The starting design is an 86-residue minibinder with four helices, set against an SMP-30/Gluconolactonase/LRE-like region domain-containing protein from Mycolicibacterium. Every structure and binding outcome here comes from computation, not experiment.

Target sequence: MRWWARSASSTPRGPSASGLAVPNGLGFLPDRSTLIVSETNGSRLLAFSTEPDGSLGSPAVFADLGAGRHPDGLCIDAEGGVWVGCYDSGEFLRVIAGGTVTHRITVDHGWAVAPALGGADGRTLYLIVDDTTHEGLMRGESAGRVLQARVDVPAAPP

Starting design: MSERERLRENVIRLFKQEAERDPEFREDAEEAIRVLETRDLSEEELLAFKRYLMAYIFGPPPTPEERAEVERARRTVVRIMDEAAA

The predicted pose of the binder on its target:
Amino acid sequence: MRWWARSASSTPRGPSASGLAVPNGLGFLPDRSTLIVSETNGSRLLAFSTEPDGSLGSPAVFADLGAGRHPDGLCIDAEGGVWVGCYDSGEFLRVIAGGTVTHRITVDHGWAVAPALGGADGRTLYLIVDDTTHEGLMRGESAGRVLQARVDVPAAPP
Amino acid sequence: MSERERLRENVIRLFKQEAERDPEFREDAEEAIRVLETRDLSEEELLAFKRYLMAYIFGPPPTPEERAEVERARRTVVRIMDEAAA
């Protein structure tokens, strides 16, 4: 039977990926008062300012990433650039306020889960890629890769 | 590159990836890829292909509203595939 002739429920593929593969990324800009959050299903990064009592204000849009990009993990660099994994487009993007994508790293296979900045000088970008198959998920298995790239802007200070 | 072109490339990438993972899907994926490469599909039509494919890969989404979106996406994909076969 042709794939497009099936209903989605006629061939169970296991639990929803949203429960297994969608950690929401968050982090503070260097001002320590602006929290960036991945709005995965909205294809956006949101910015929350902190209130004097520690609560969060109403969100603003930090960046609209565009259709087909679902942001997952993120990390923040010293200039307020946000590195974010867009898992189902296989992209790691560096995005600045206003939504400009300054850098784009693509992977040919797998799901782009999360970046992290580290290394002795804070300039090594680690990229978490999930290669887990549907069958591996059903057996409780995971398969991942960690890629590396050197970047010009280091991690934001802790 | 335009938003539509980026999305088209992303959708094709996903079909290729799933075809490599699931040999029984390969023939259907190749046919879908030919359609995606040769027809001038709107952003909404491309998103329908992606939404239905993601549900094939990961299973139905949890809410009735989301499942209805997948079914609408399926109907769009069927229409396009049937038109391309005519």

The binder covers two main patches. Its helices 1 and 3 lie against the target around Ala67 to Arg69, Asp88, and Val107 to Trp111, often hydrogen bonding to the backbone. Side chains from all four helices also gather around the target's Trp3 and Trp4. This design is the running best until a variant improves on it.

## Trial 1: Gln17

Carrying threonine in place of Gln17, the binder is predicted to be greatly impaired in binding relative to the running best. Gln17, on helix 1, hydrogen bonds to the backbone of target Gly110. The shorter, branched threonine probably cannot reach that far, although the variant cannot be placed reliably enough to check.

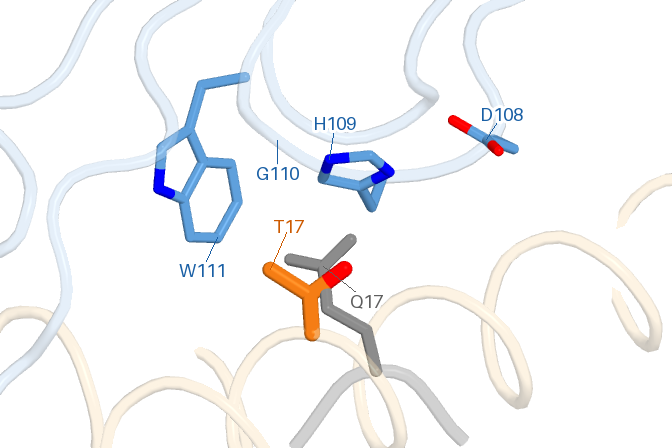
Threonine in place of Gln17 near target His109, Gly110 and Trp111, with the old side chain gray, the new one orange and target residues blue. Here and below, any dashes link polar atoms that lie close in one sampled model; the discussion ignores those that don't recur across predictions.

## Trial 2: Asp28

The variant with threonine in place of Asp28 is predicted to bind about as well as the running best. On helix 2, Asp28 forms a salt bridge with target Arg2 and a hydrogen bond to the backbone of target Trp3. Threonine loses both but still rests against the target's Trp3 and Trp4, while binder Arg21 gains contact with target His134. The polar links therefore appear dispensable, but the mutation is not kept.

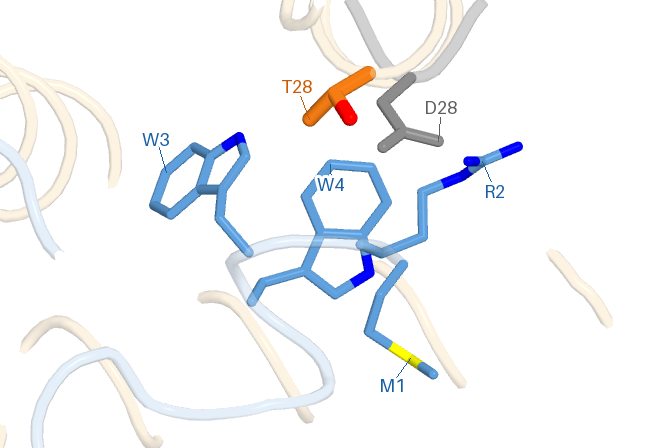
Threonine in place of Asp28, beside target Arg2, Trp3 and Trp4.

## Trial 3: Glu27 and Lys50

Histidine in place of Glu27, with glutamine in place of Lys50, is expected to make the binder neither much tighter nor much looser than the running best. Position 27, on helix 2, loses its salt bridge to target Arg2. On helix 3, glutamine preserves lysine's hydrogen bond to the backbone of target Gly68 and replaces the salt bridge to target Asp88 with a hydrogen bond. A neutral donor may thus suffice here. Neither mutation is carried forward.

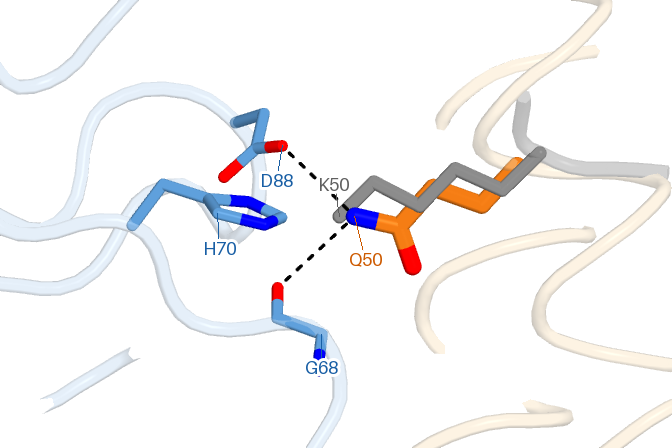
Glutamine in place of Lys50, with target Gly68, His70 and Asp88.

## Trial 4: Arg13

With glutamate in place of Arg13, modelled binding falls far below that of the running best. From helix 1, arginine hydrogen bonds to the backbone of target Val107 and Gly110. Glutamate cannot donate such bonds and may be repelled by the target's nearby Asp88 and Asp108. This remains an inference, since the variant has no dependable placement.

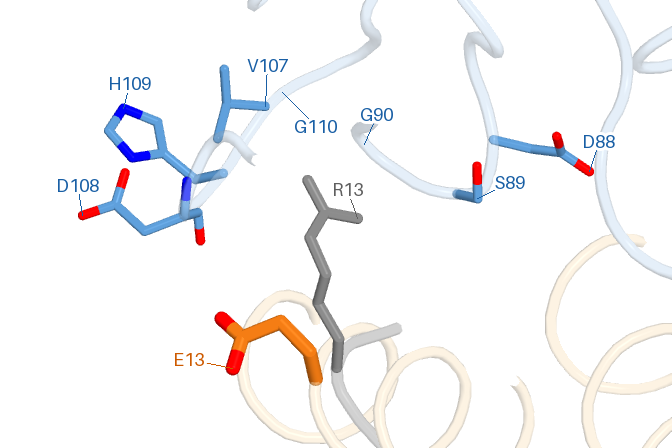
Glutamate in place of Arg13, among target Asp88, Val107, Asp108 and Gly110.

## Trial 5: Arg6

The variant with glutamine in place of Arg6 is computed to be a much weaker binder than the running best. Arg6, on helix 1, hydrogen bonds to the backbone of target Ala67 and lies against target Arg69. Glutamine removes that pairing of positive charges and hydrogen bonds to Arg69, but both position 6 and binder Leu47 lose hold of target Ala67. These losses may outweigh the relief from repulsion.

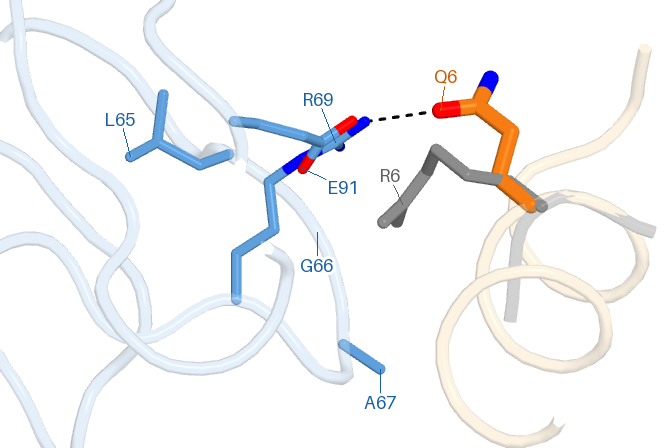
Glutamine in place of Arg6, near target Ala67 and Arg69.

## Trial 6: Glu9 and Lys16

Arginine in place of both Glu9 and Lys16 is predicted to make the binder tighter than the running best. Neither helix 1 position touches the target consistently, before or after, but their neighbours rearrange. Binder Glu3 gains a salt bridge to target Arg69, binder Arg6 shifts from target Ala67 and Arg69 to lie against target Arg104, and binder Arg13 loses its bond to target Val107. The benefit seems indirect and cannot be assigned to either mutation alone. Both enter the running best.

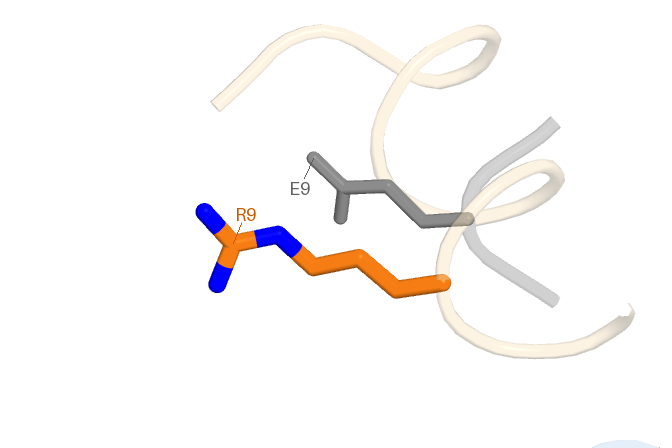
Arginine in place of Glu9, with no target residue close enough to draw.

## Trial 7: Pro23

Carrying asparagine in place of Pro23, the binder is severely impaired in predicted binding compared with the running best. Neither residue holds a lasting contact with the target, yet binder Glu3 loses its salt bridge and binder Arg6 returns from target Arg104 to target Arg69. Proline restricts the backbone at the start of helix 2 and may help orient the neighbouring helix. It stays.

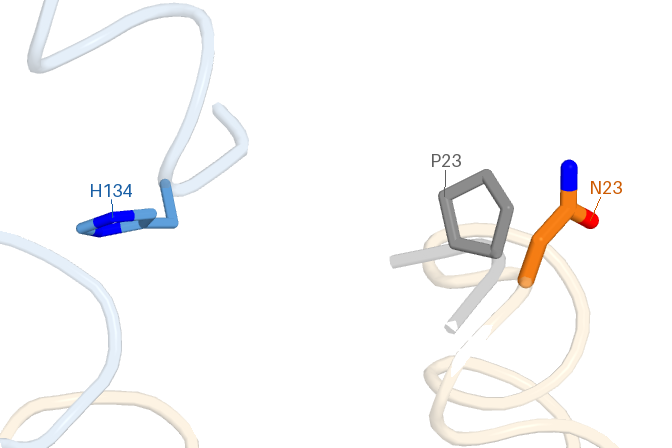
Asparagine in place of Pro23, with target His134.

## Trial 8: Pro62

The variant with aspartate in place of Pro62 is modelled as a stronger binder than the running best. This loop position has no persistent partner on the target in either form. Binder Val77 gains contact with target Trp4, but the contacts do not clearly explain the improvement. Asp62 joins Arg9 and Arg16 in the running best.

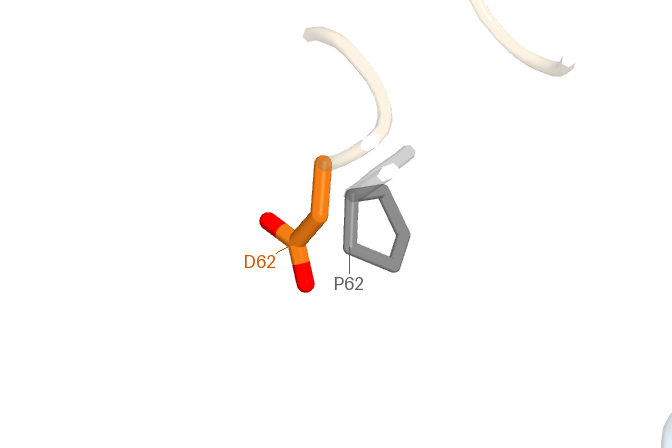
Aspartate in place of Pro62, with no target residue within drawing range.

## Trial 9: Lys50

Tyrosine in place of Lys50 is expected to make the binder far looser than the running best. Lysine links the backbone of target Gly68 with the carboxylate of target Asp88. The variant yields no trustworthy bound arrangement. Since neutral glutamine is tolerated in trial 3, the bulky, rigid ring is a likelier cause than the lost charge.

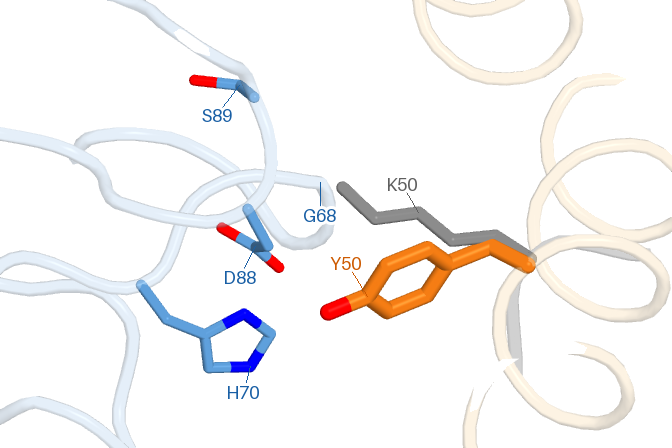
Tyrosine in place of Lys50, laid onto the earlier design's pose beside target Gly68, His70 and Asp88.

## Trial 10: Val77

Carrying alanine in place of Val77, the binder is essentially unchanged from the running best in computed binding. Valine, on helix 4, touches target Trp3 and Trp4, and the smaller alanine lets go of both, while binder Met54 gains contact with target Asp88. Other side chains around the tryptophans probably supply enough packing. Valine is retained.

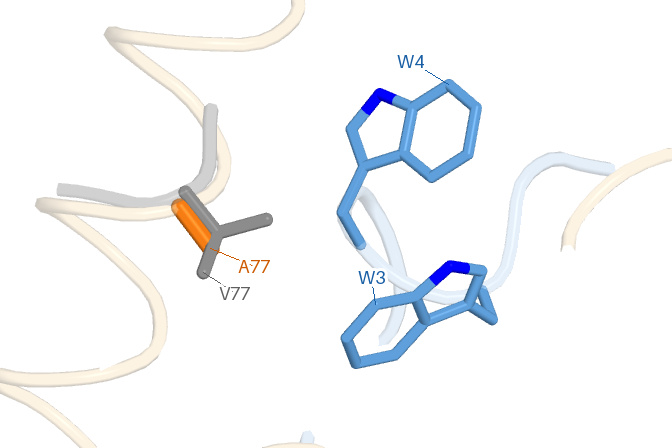
Alanine in place of Val77, beside target Trp3 and Trp4.

## Trial 11: Asp28 and Tyr56

The variant with tyrosine in place of Asp28 and arginine in place of Tyr56 is predicted to be a weaker binder than the running best. Both original residues lie against target Trp3, whereas neither replacement settles on the target. The binder shifts, its Phe15 and Phe25 leaving target Trp3 and its Glu31 leaving target Trp4. Disruption of this patch plausibly explains the loss, though each mutation's share is unknown.

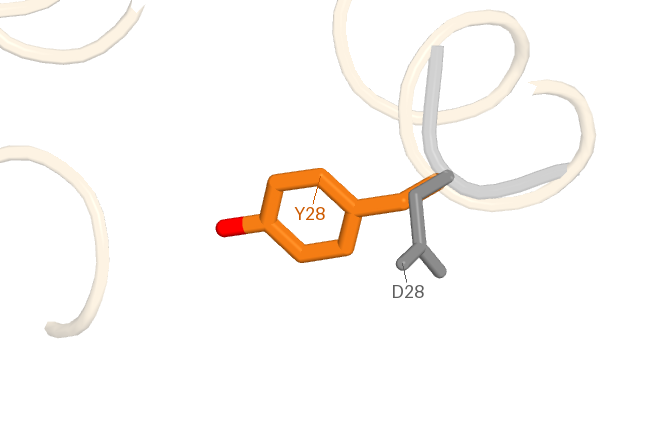
Tyrosine in place of Asp28, with the old binder laid onto the new pose and no target residue near enough to draw.

## Trial 12: Lys50 and Tyr56

Arginine in place of both Lys50 and Tyr56 is expected to make the binder looser than the running best. Arg50 repeats lysine's interactions with target Gly68 and Asp88, and Arg56 still meets target Trp3, but binder Arg13 loses a hydrogen bond to the backbone of target Asp88. Arg56 is shared with the previous trial, suggesting that an aromatic ring suits this site better, though it is never tested alone.

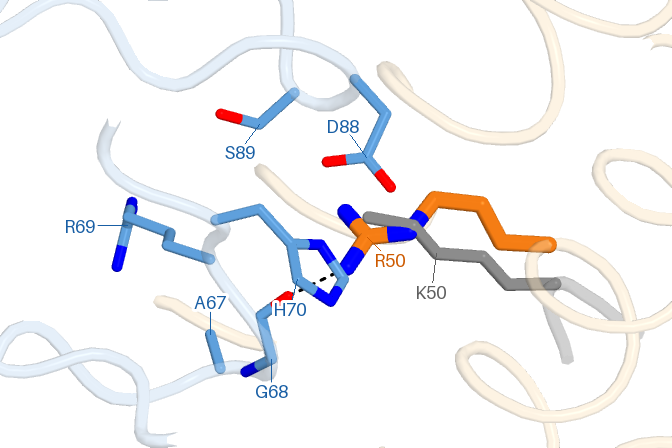
Arginine in place of Lys50, near target Gly68 and Asp88.

## Trial 13: Glu3 and Met81

With aspartate in place of Glu3 and tryptophan in place of Met81, predicted binding is greatly impaired relative to the running best. Aspartate, one carbon shorter, loses the salt bridge to target Arg69. On helix 4, tryptophan keeps methionine's contact with target Trp4 and adds target Met1, but binder Asp28, Tyr52 and Val77 lose contacts with target Trp4, Arg6 and Trp3, respectively. Lost reach, crowding or both may be responsible.

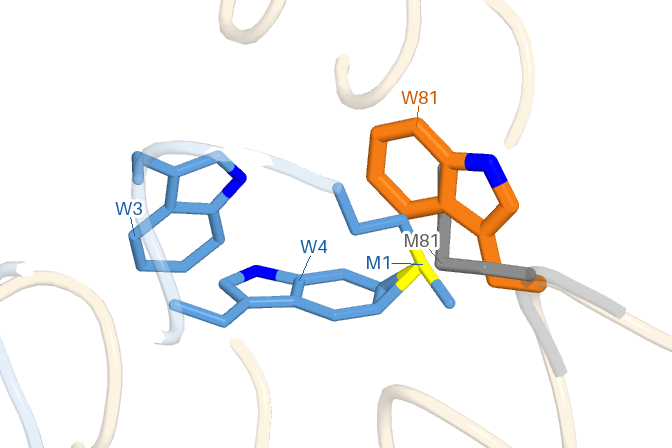
Tryptophan in place of Met81, with target Met1, Trp3 and Trp4.

## Trial 14: Arg6 and Pro60

The variant with lysine in place of Arg6 and glycine in place of Pro60 is computed to bind more weakly than the running best. Lysine lies against target Arg104 as arginine does, and loop position 60 only grazes the target's Thr11 and Arg13 either way. The contacts leave the loss unexplained, although glycine might make the loop too flexible.

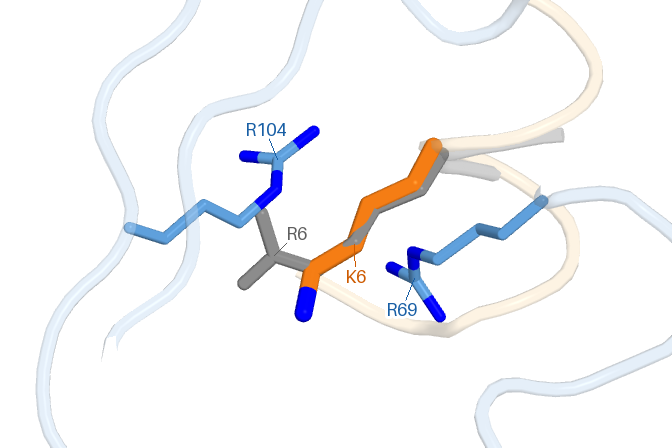
Lysine in place of Arg6, near target Arg69 and Arg104.

## Trial 15: Arg6 and Gly59

Tyrosine in place of Arg6, with tryptophan in place of Gly59, is predicted to make the binder far looser than the running best. Tyrosine stays against target Arg104 and adds a hydrogen bond to it. Gly59 skims target Gly14, whereas tryptophan finds no stable partner, and binder Arg13 trades its backbone bond with target Asp88 for one with target Val107. The loop may need a conformation that glycine adopts easily, but the two mutations' effects cannot be separated.

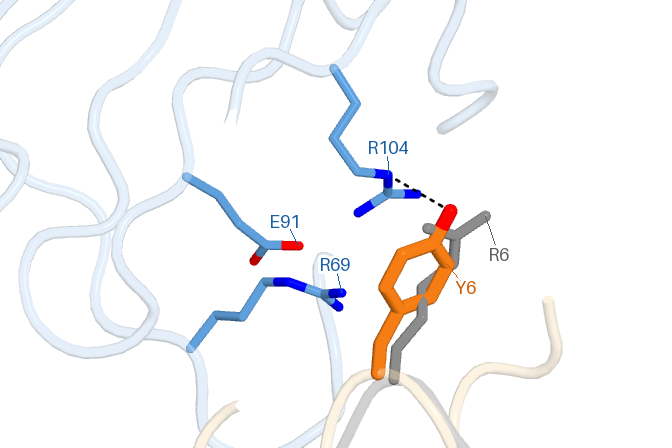
Tyrosine in place of Arg6, with target Arg69, Glu91 and Arg104.

## The final design

The best design overall carries arginine in place of Glu9 and Lys16, and aspartate in place of Pro62. Its interface is modelled with confidence, and it is predicted to bind far better than the starting design.

Final design: MSERERLRRNVIRLFRQEAERDPEFREDAEEAIRVLETRDLSEEELLAFKRYLMAYIFGPPDTPEERAEVERARRTVVRIMDEAAA

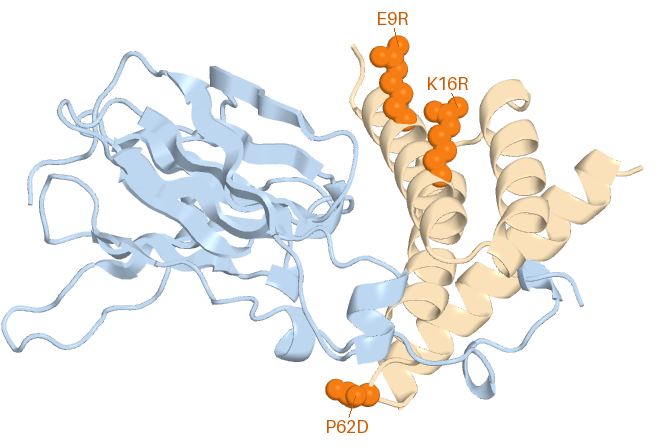
The final complex, with the target pale blue, the binder pale orange and the side chains that differ from the start as orange spheres.

## What this target wants

The predictions favor long hydrogen bond donors that reach the target's backbone: binder Arg13 for target Asp88 and Gly110, Gln17 for target Gly110, and Lys50 for target Gly68, where glutamine also appears acceptable. Beside the target's Arg69 and Arg104, they favor keeping binder Glu3 and, despite its like charge, binder Arg6.

They also favor aromatic and hydrophobic cover for the target's tryptophans. Binder Phe15, Phe25, Tyr52 and Tyr56 surround Trp3, binder Val78 and Met81 meet Trp4, and binder Leu14, Met54, Ile57 and Phe58 meet Trp111, although most of these are untested by mutation. Binder position 28 tolerates threonine, and position 77 alanine.

Away from direct contact, the predictions favor the binder's Arg9 and Arg16 together, Asp62 and Pro23. They argue against glutamine at binder position 6, charge reversal at 13, a short branched side chain at 17 and a bulky ring at 50. Less certainly, because the mutations come in pairs, they also argue against large aromatics at 28 or 81, arginine at 56, and replacing the binder's Gly59 or Pro60.